Side-chain replacements in a minibinder against a Euphorbiaceae RING-type E3 ubiquitin transferase

The surface covered on this RING-type E3 ubiquitin transferase combines a largely nonpolar helical stretch with a cysteine-bearing loop and a helix carrying tryptophan and glutamates. All structures and effects described here are predictions, with no binding measurements behind them.

Target sequence: MDILESQSSEHIEEIFLRLPEELAGVYLEEQQKERHQREQTIRNLPPPLDYDTYKTTTSITECAICLDEFGSGDLCRLLPLCKHIYHFECINQWLLEELTCPICRSPIVNP

Starting binder sequence: RKKGKKRKKKKRKKRERLKKLILEPKVKRIERFIEFVFEKVVNFAKKLGVNNEELIAKIKERLENFFEEIIKELQ

This is the structural model for those sequences.
Amino acid sequence: MDILESQSSEHIEEIFLRLPEELAGVYLEEQQKERHQREQTIRNLPPPLDYDTYKTTTSITECAICLDEFGSGDLCRLLPLCKHIYHFECINQWLLEELTCPICRSPIVNP
Amino acid sequence: RKKGKKRKKKKRKKRERLKKLILEPKVKRIERFIEFVFEKVVNFAKKLGVNNEELIAKIKERLENFFEEIIKELQ
């Protein structure tokens, strides 16, 4: 056993030195799967609505992601748990990477 | 009244700001993955009796280079 382990040590060393390339493929595949799952969660969220819909019920007047004010006719998404509001394009891009509110860092749906 | 040039410049600025903002969660996920893989690979090597300090240092260097390559591709 010791002789066999000694002779195989160089082969095992080569395997470990090749791991980073193999891991790149595994990592990218896992990220694609996770992104697809986030896309499904996003599709199940309430649809975005015109900012005029929220004007009288919120004190928030600017998107915390892009730092621009909401304008009449802007398509916005209200996050149902925390009630924070963002431009649809801004929050959609954020949610593709992380299913949390950018301001409070809490999950956007109940676990 | 909105002018076409101002709208295009503002839209481009929004996209650039968003790209920077979403980079942080991407990098964070990669860092966690690399740390997890490094821990598992080194521990597995030690269980097999492959615990040469020089080899472990080479594995660290290769994983760090891999991390940097992934970060470049995400940008």

The binder has 75 residues in two helices and initially lacks a reliable placement on the target. Each mutant is made from, and compared with, the working design, the best one so far. Residues are the binder's unless marked as the target's.

1. Tyrosine goes in place of Phe33 and alanine in place of Phe44, neither of which has assignable contacts. The pair is predicted to be neutral, and placement stays uncertain.

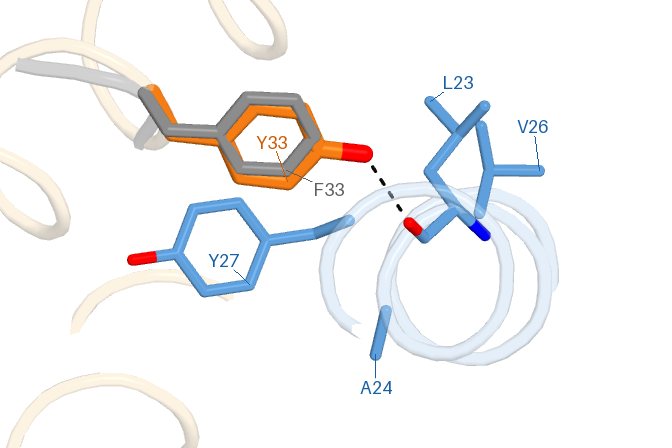
Tyrosine (orange) in place of Phe33 (gray), with target Leu23, Ala24, Val26 and Tyr27 (blue). The close-ups each come from a single predicted structure, whose polar contacts are dashed; the discussion ignores those that don't recur across predictions.

2. This mutant has tyrosine in place of Lys26 and Val50, histidine in place of Arg29 and leucine in place of Val41, all without known partners. Computed binding goes down, with no dependable structure to explain why.

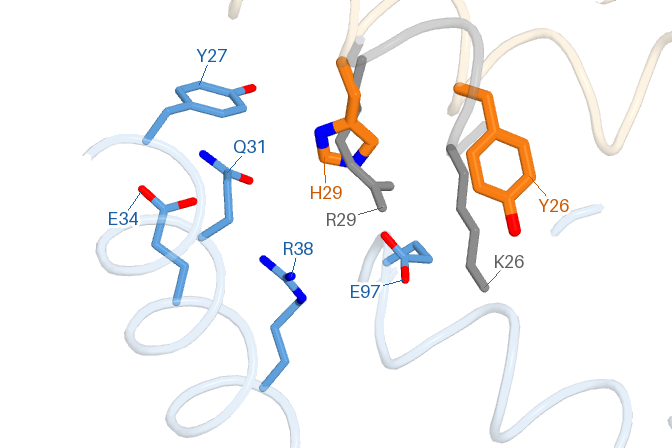
Histidine in place of Arg29 and tyrosine in place of Lys26, with target Tyr27, Gln31 and Glu97.

3. Leucine stands in place of Ile22, whose contacts are undefined. Computed binding is essentially unchanged, and the binder remains unplaced.

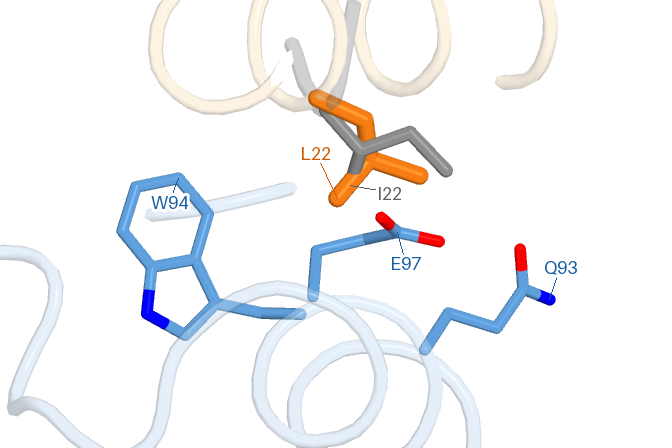
Leucine in place of Ile22, with target Gln93, Trp94 and Glu97.

4. Valine in place of Leu55 and methionine in place of Phe66 alter the second helix, where no partners are established. The predicted effect is neutral, and no binding mode emerges.

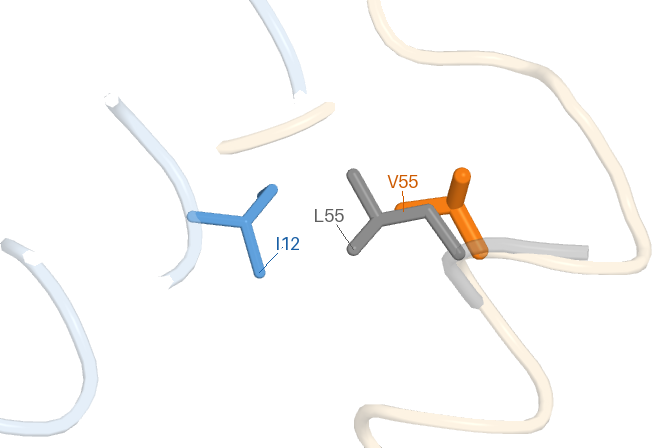
Valine in place of Leu55, old binder overlaid on the new pose, with target Ile12.

5. Arginine goes in place of Lys14 and phenylalanine in place of Pro25, both lacking defined contacts. Neither gain nor loss is predicted, and docking remains uncertain.

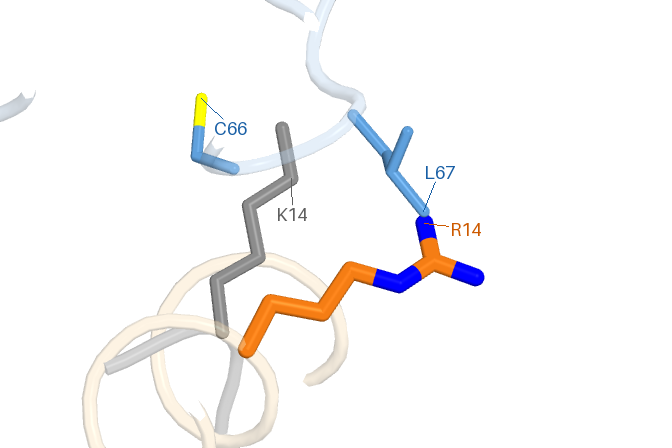
Arginine in place of Lys14, old binder overlaid on the new pose, with target Cys66 and Leu67.

6. The mutant carries tryptophan in place of Arg17 and Phe66, histidine in place of Leu18 and arginine in place of Lys58, none with known partners. The set is predicted to be deleterious, for reasons an unplaced binder cannot reveal.

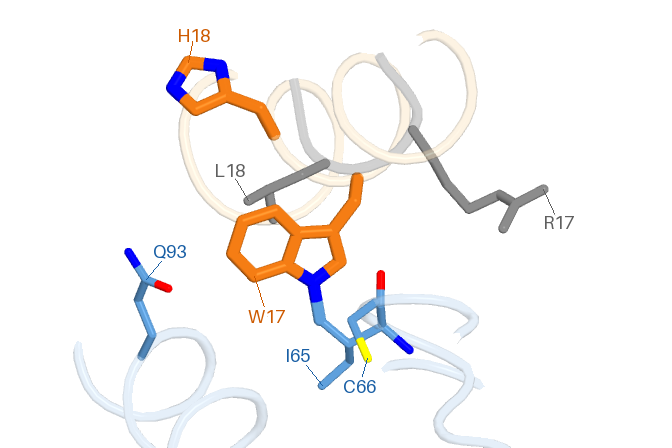
Tryptophan in place of Arg17 and histidine in place of Leu18, overlaid on the new pose, with target Ile65, Cys66 and Gln93.

7. Leucine goes in place of Lys10, threonine in place of Ile30, serine in place of Phe33 and alanine in place of Val41, again without prior contacts to compare. Computed binding holds level, and placement is still unresolved.

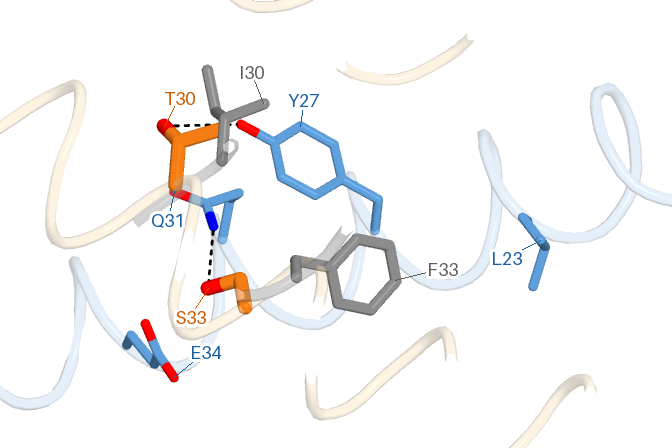
Serine in place of Phe33 and threonine in place of Ile30, with target Leu23, Tyr27 and Gln31.

8. Leucine goes in place of Pro25 and threonine in place of Asn65, both without defined partners. The modelled interface improves, and this mutant becomes the working design. The binder now docks, with Leu25 against target Trp94 and Glu98, while Thr65 makes no lasting contact. Removing proline may regularize the helix, but phenylalanine here brings no gain in mutant 5, so leucine's shape may matter too. Neither replacement is tested alone.

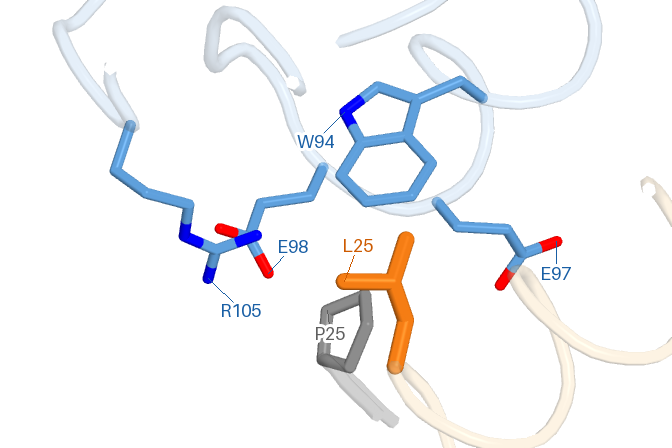
Leucine in place of Pro25, with target Trp94, Glu97, Glu98 and Arg105.

9. Leucine stands in place of Ile30, which rests on target Tyr27. The replacement is predicted to be neutral and is not kept. Leu30 retains that contact. Elsewhere, Phe66 takes over target Leu23 from Phe33, Arg62 loses a salt bridge to target Glu21, and Leu63 leaves target Pro20. Either aliphatic isomer apparently suits the tyrosine ring.

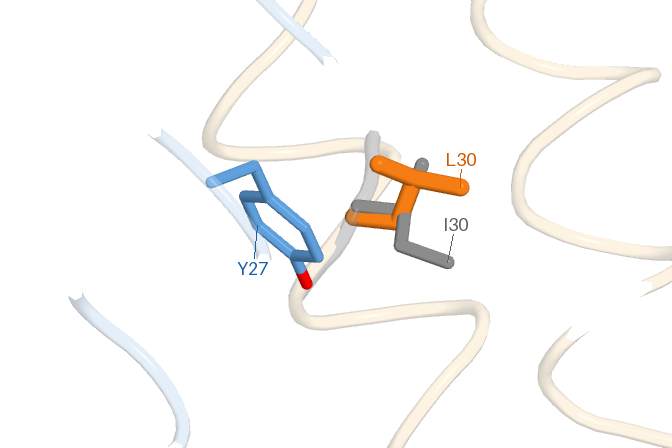
Leucine in place of Ile30, with target Tyr27.

10. Methionine goes in place of Glu69, which has no persistent target contact. A large predicted gain follows, and the replacement is kept. Met69 lies against target Pro20 and Glu21. Lys58 and Arg62 engage target Phe16 as Phe44 and Ala45 release it, and Leu55 leaves target Glu13. A long nonpolar chain probably covers the proline ring while removing a negative charge near the target's glutamate.

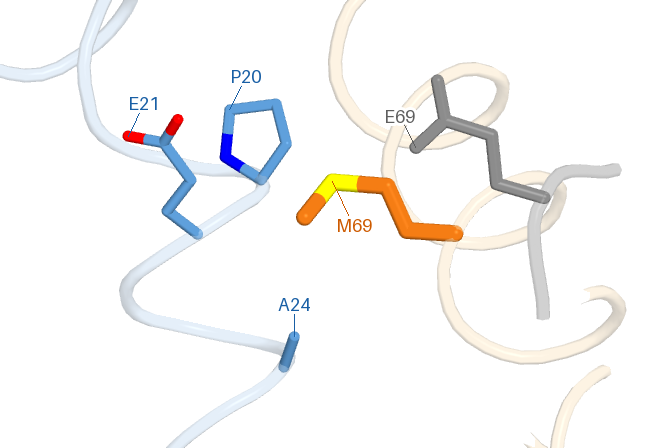
Methionine in place of Glu69, with target Pro20, Glu21 and Ala24.

11. Leucine stands in place of Val41, which does not consistently reach the target. Computed binding goes up, and Leu41 joins the working design. It only grazes target Leu19, which hardly explains the gain. Its extra reach may help only in a docked binder, since mutant 2 also contains it, among other replacements, and fares worse.

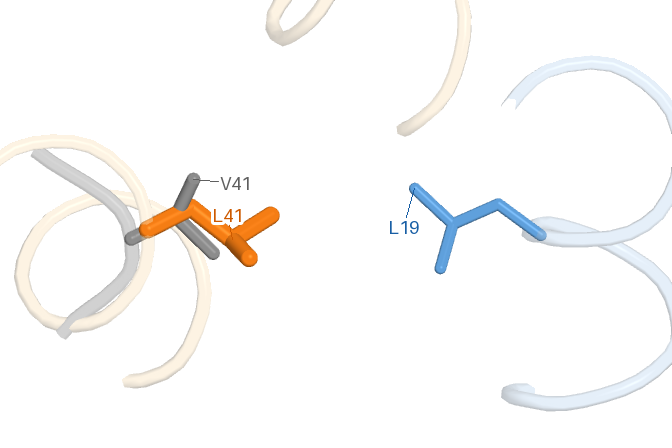
Leucine in place of Val41, with target Leu19.

12. This mutant has isoleucine in place of Leu18 and Glu73, arginine in place of Lys26 and alanine in place of Phe44. Beforehand, Leu18 meets target Gln93, Lys26 meets target Glu97, Glu73 brushes target Leu28, and Phe44 has no stable partner. The set is predicted to be beneficial and is carried forward. Arg26 adds a salt bridge to target Glu97, although it approaches the like-charged target Arg35; contacts at the other three positions are unchanged. The bridge is a plausible but unisolated cause.

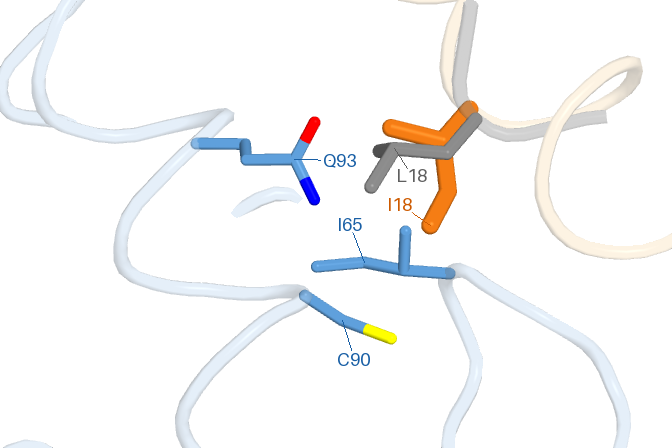
Isoleucine in place of Leu18, with target Ile65, Cys90 and Gln93.

13. Arginine goes in place of Ile22, asparagine in place of Leu25 and Arg26, and leucine in place of Ile59. The first three touch target Glu97, Leu25 also covers target Trp94 and Glu98, and Ile59 meets target Phe16. The modelled interface deteriorates sharply, and the mutant is dropped. Reliable docking disappears, perhaps because nonpolar packing and a salt bridge are removed together.

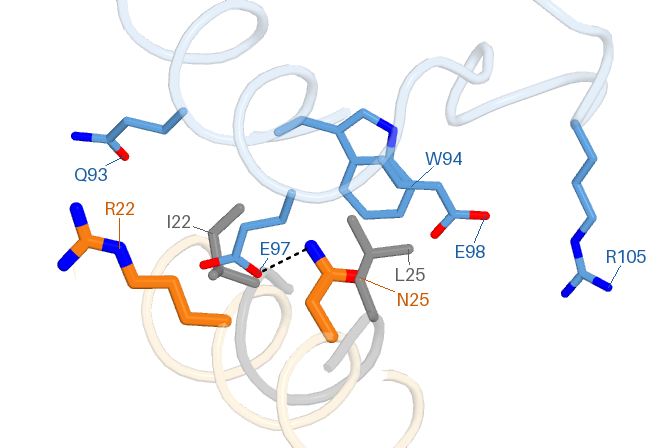
Asparagine in place of Leu25 and arginine in place of Ile22, with target Trp94, Glu97 and Glu98.

14. Leucine goes in place of Lys14 and Ile70, methionine in place of Phe66 and valine in place of Met69. Lys14 touches target Cys66 and pairs with target Glu89; the others together cover target Pro20, Glu21, Leu23, Ala24, Tyr27 and Leu28. The predicted loss is large, so the working design stands. The binder shifts: Leu14 meets target Cys66 and Cys90 without the salt bridge, Met66 loses target Leu23 and Tyr27, and Val69 disengages, while Leu70 keeps its partners. Thinner packing and the lost charge pair may both contribute.

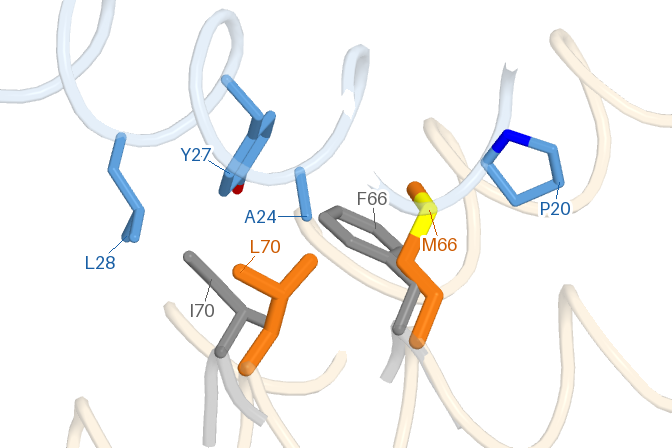
Methionine in place of Phe66 and leucine in place of Ile70, overlaid on the new pose, with target Pro20, Ala24, Tyr27 and Leu28.

15. The mutant has phenylalanine in place of Leu21, lysine in place of Ile22 and Met69, and valine in place of Ile70. On the target, these residues respectively touch Ile65; Glu97; Pro20 and Glu21; and Ala24, Tyr27 and Leu28. Computed binding goes down steeply, and nothing is retained. Phe21 adds target Trp94, but Lys22 and Val70 make only glancing contacts and Lys69 holds none. Lost nonpolar coverage is the likely cause, though no single replacement can be blamed.

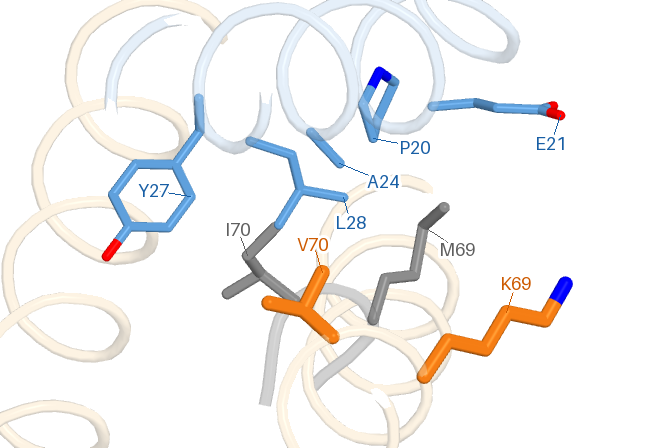
Valine in place of Ile70 and lysine in place of Met69, with target Pro20, Glu21, Tyr27 and Leu28.

16. Glutamine goes in place of Arg17, methionine in place of Leu55, asparagine in place of Lys58 and leucine in place of Arg62. Arg17 lies along target Cys66 and Leu67 and hydrogen-bonds to the backbone of target Ile65. The others surround target Phe16, with Arg62 also touching target Pro20 and bonding to the backbone of target Phe16 and Leu17. The set is predicted to be strongly deleterious and is discarded. Gln17 keeps only the hydrogen bond, and Leu62 meets target Leu19 and Pro20. Target Phe16 is largely uncovered, losing even Ile59, which may account for much of the loss.

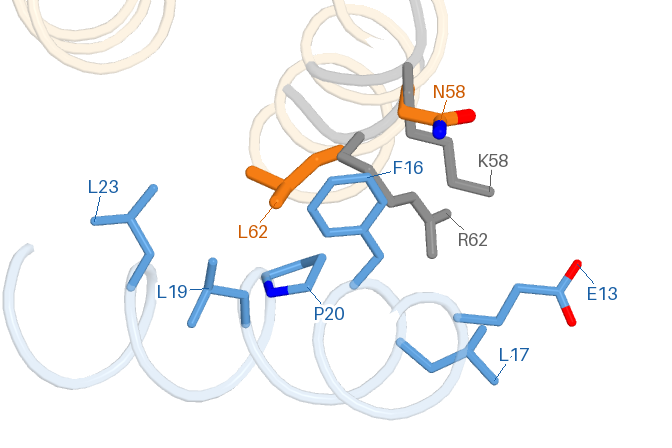
Leucine in place of Arg62 and asparagine in place of Lys58, with target Phe16, Leu17, Leu19 and Pro20.

17. Serine stands in place of Arg62, the partner of target Phe16, Leu17 and Pro20. Computed binding stays about level, and arginine is retained. Ser62 still bonds to the backbone of target Phe16 and sits against target Leu19 and Pro20, suggesting that a small hydrogen-bond donor suffices.

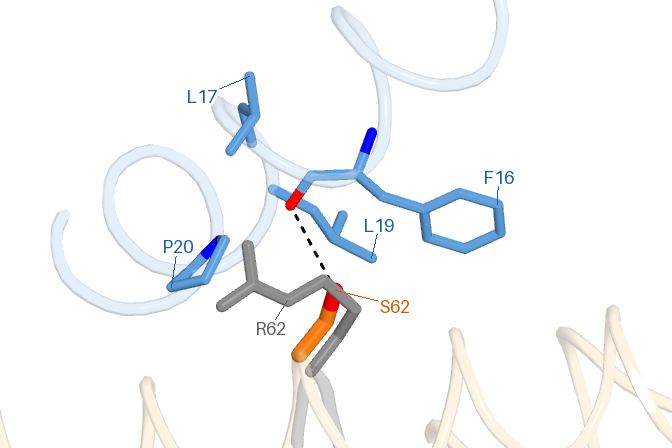
Serine in place of Arg62, with target Phe16, Leu17, Leu19 and Pro20.

Mutant 12 is the best design overall, with a confidently modelled interface and a large predicted gain over the start. It carries Ile18, Leu25, Arg26, Leu41, Ala44, Thr65, Met69 and Ile73.

Final sequence: RKKGKKRKKKKRKKRERIKKLILELRVKRIERFIEFVFEKLVNAAKKLGVNNEELIAKIKERLETFFEMIIKILQ

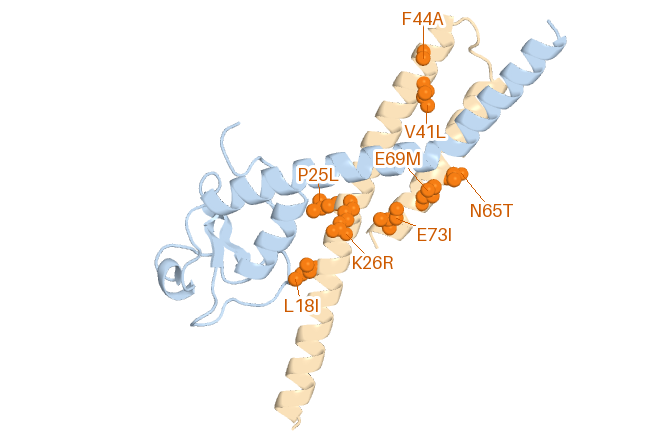
The final complex, with the target pale blue, the binder pale orange and side chains that differ from the start as orange spheres.

The predictions favor broad nonpolar coverage of the target's helical stretch. The clearest case is methionine at binder position 69, over target Pro20; glutamate, valine and lysine all fail to hold contact there. Aromatic Phe66 and bulky aliphatic Ile70 extend the coverage to target Tyr27 and Leu28, joined by Phe33 and either isoleucine or leucine at position 30. Leu55, Lys58 and Ile59 enclose target Phe16, whose backbone accepts a hydrogen bond from arginine or serine at position 62.

Along the first helix, the models favor Leu25 against target Trp94, nonpolar Ile22, Arg17 on the target's loop, and basic residues facing acidic ones: Lys14 with target Glu89, and Arg26 and Arg29 with target Glu97. Most of these preferences rest on contacts and grouped replacements. With that caution, the predictions argue against polar side chains at positions 22 and 25, smaller ones at 66, 69 and 70, and changes that expose target Phe16.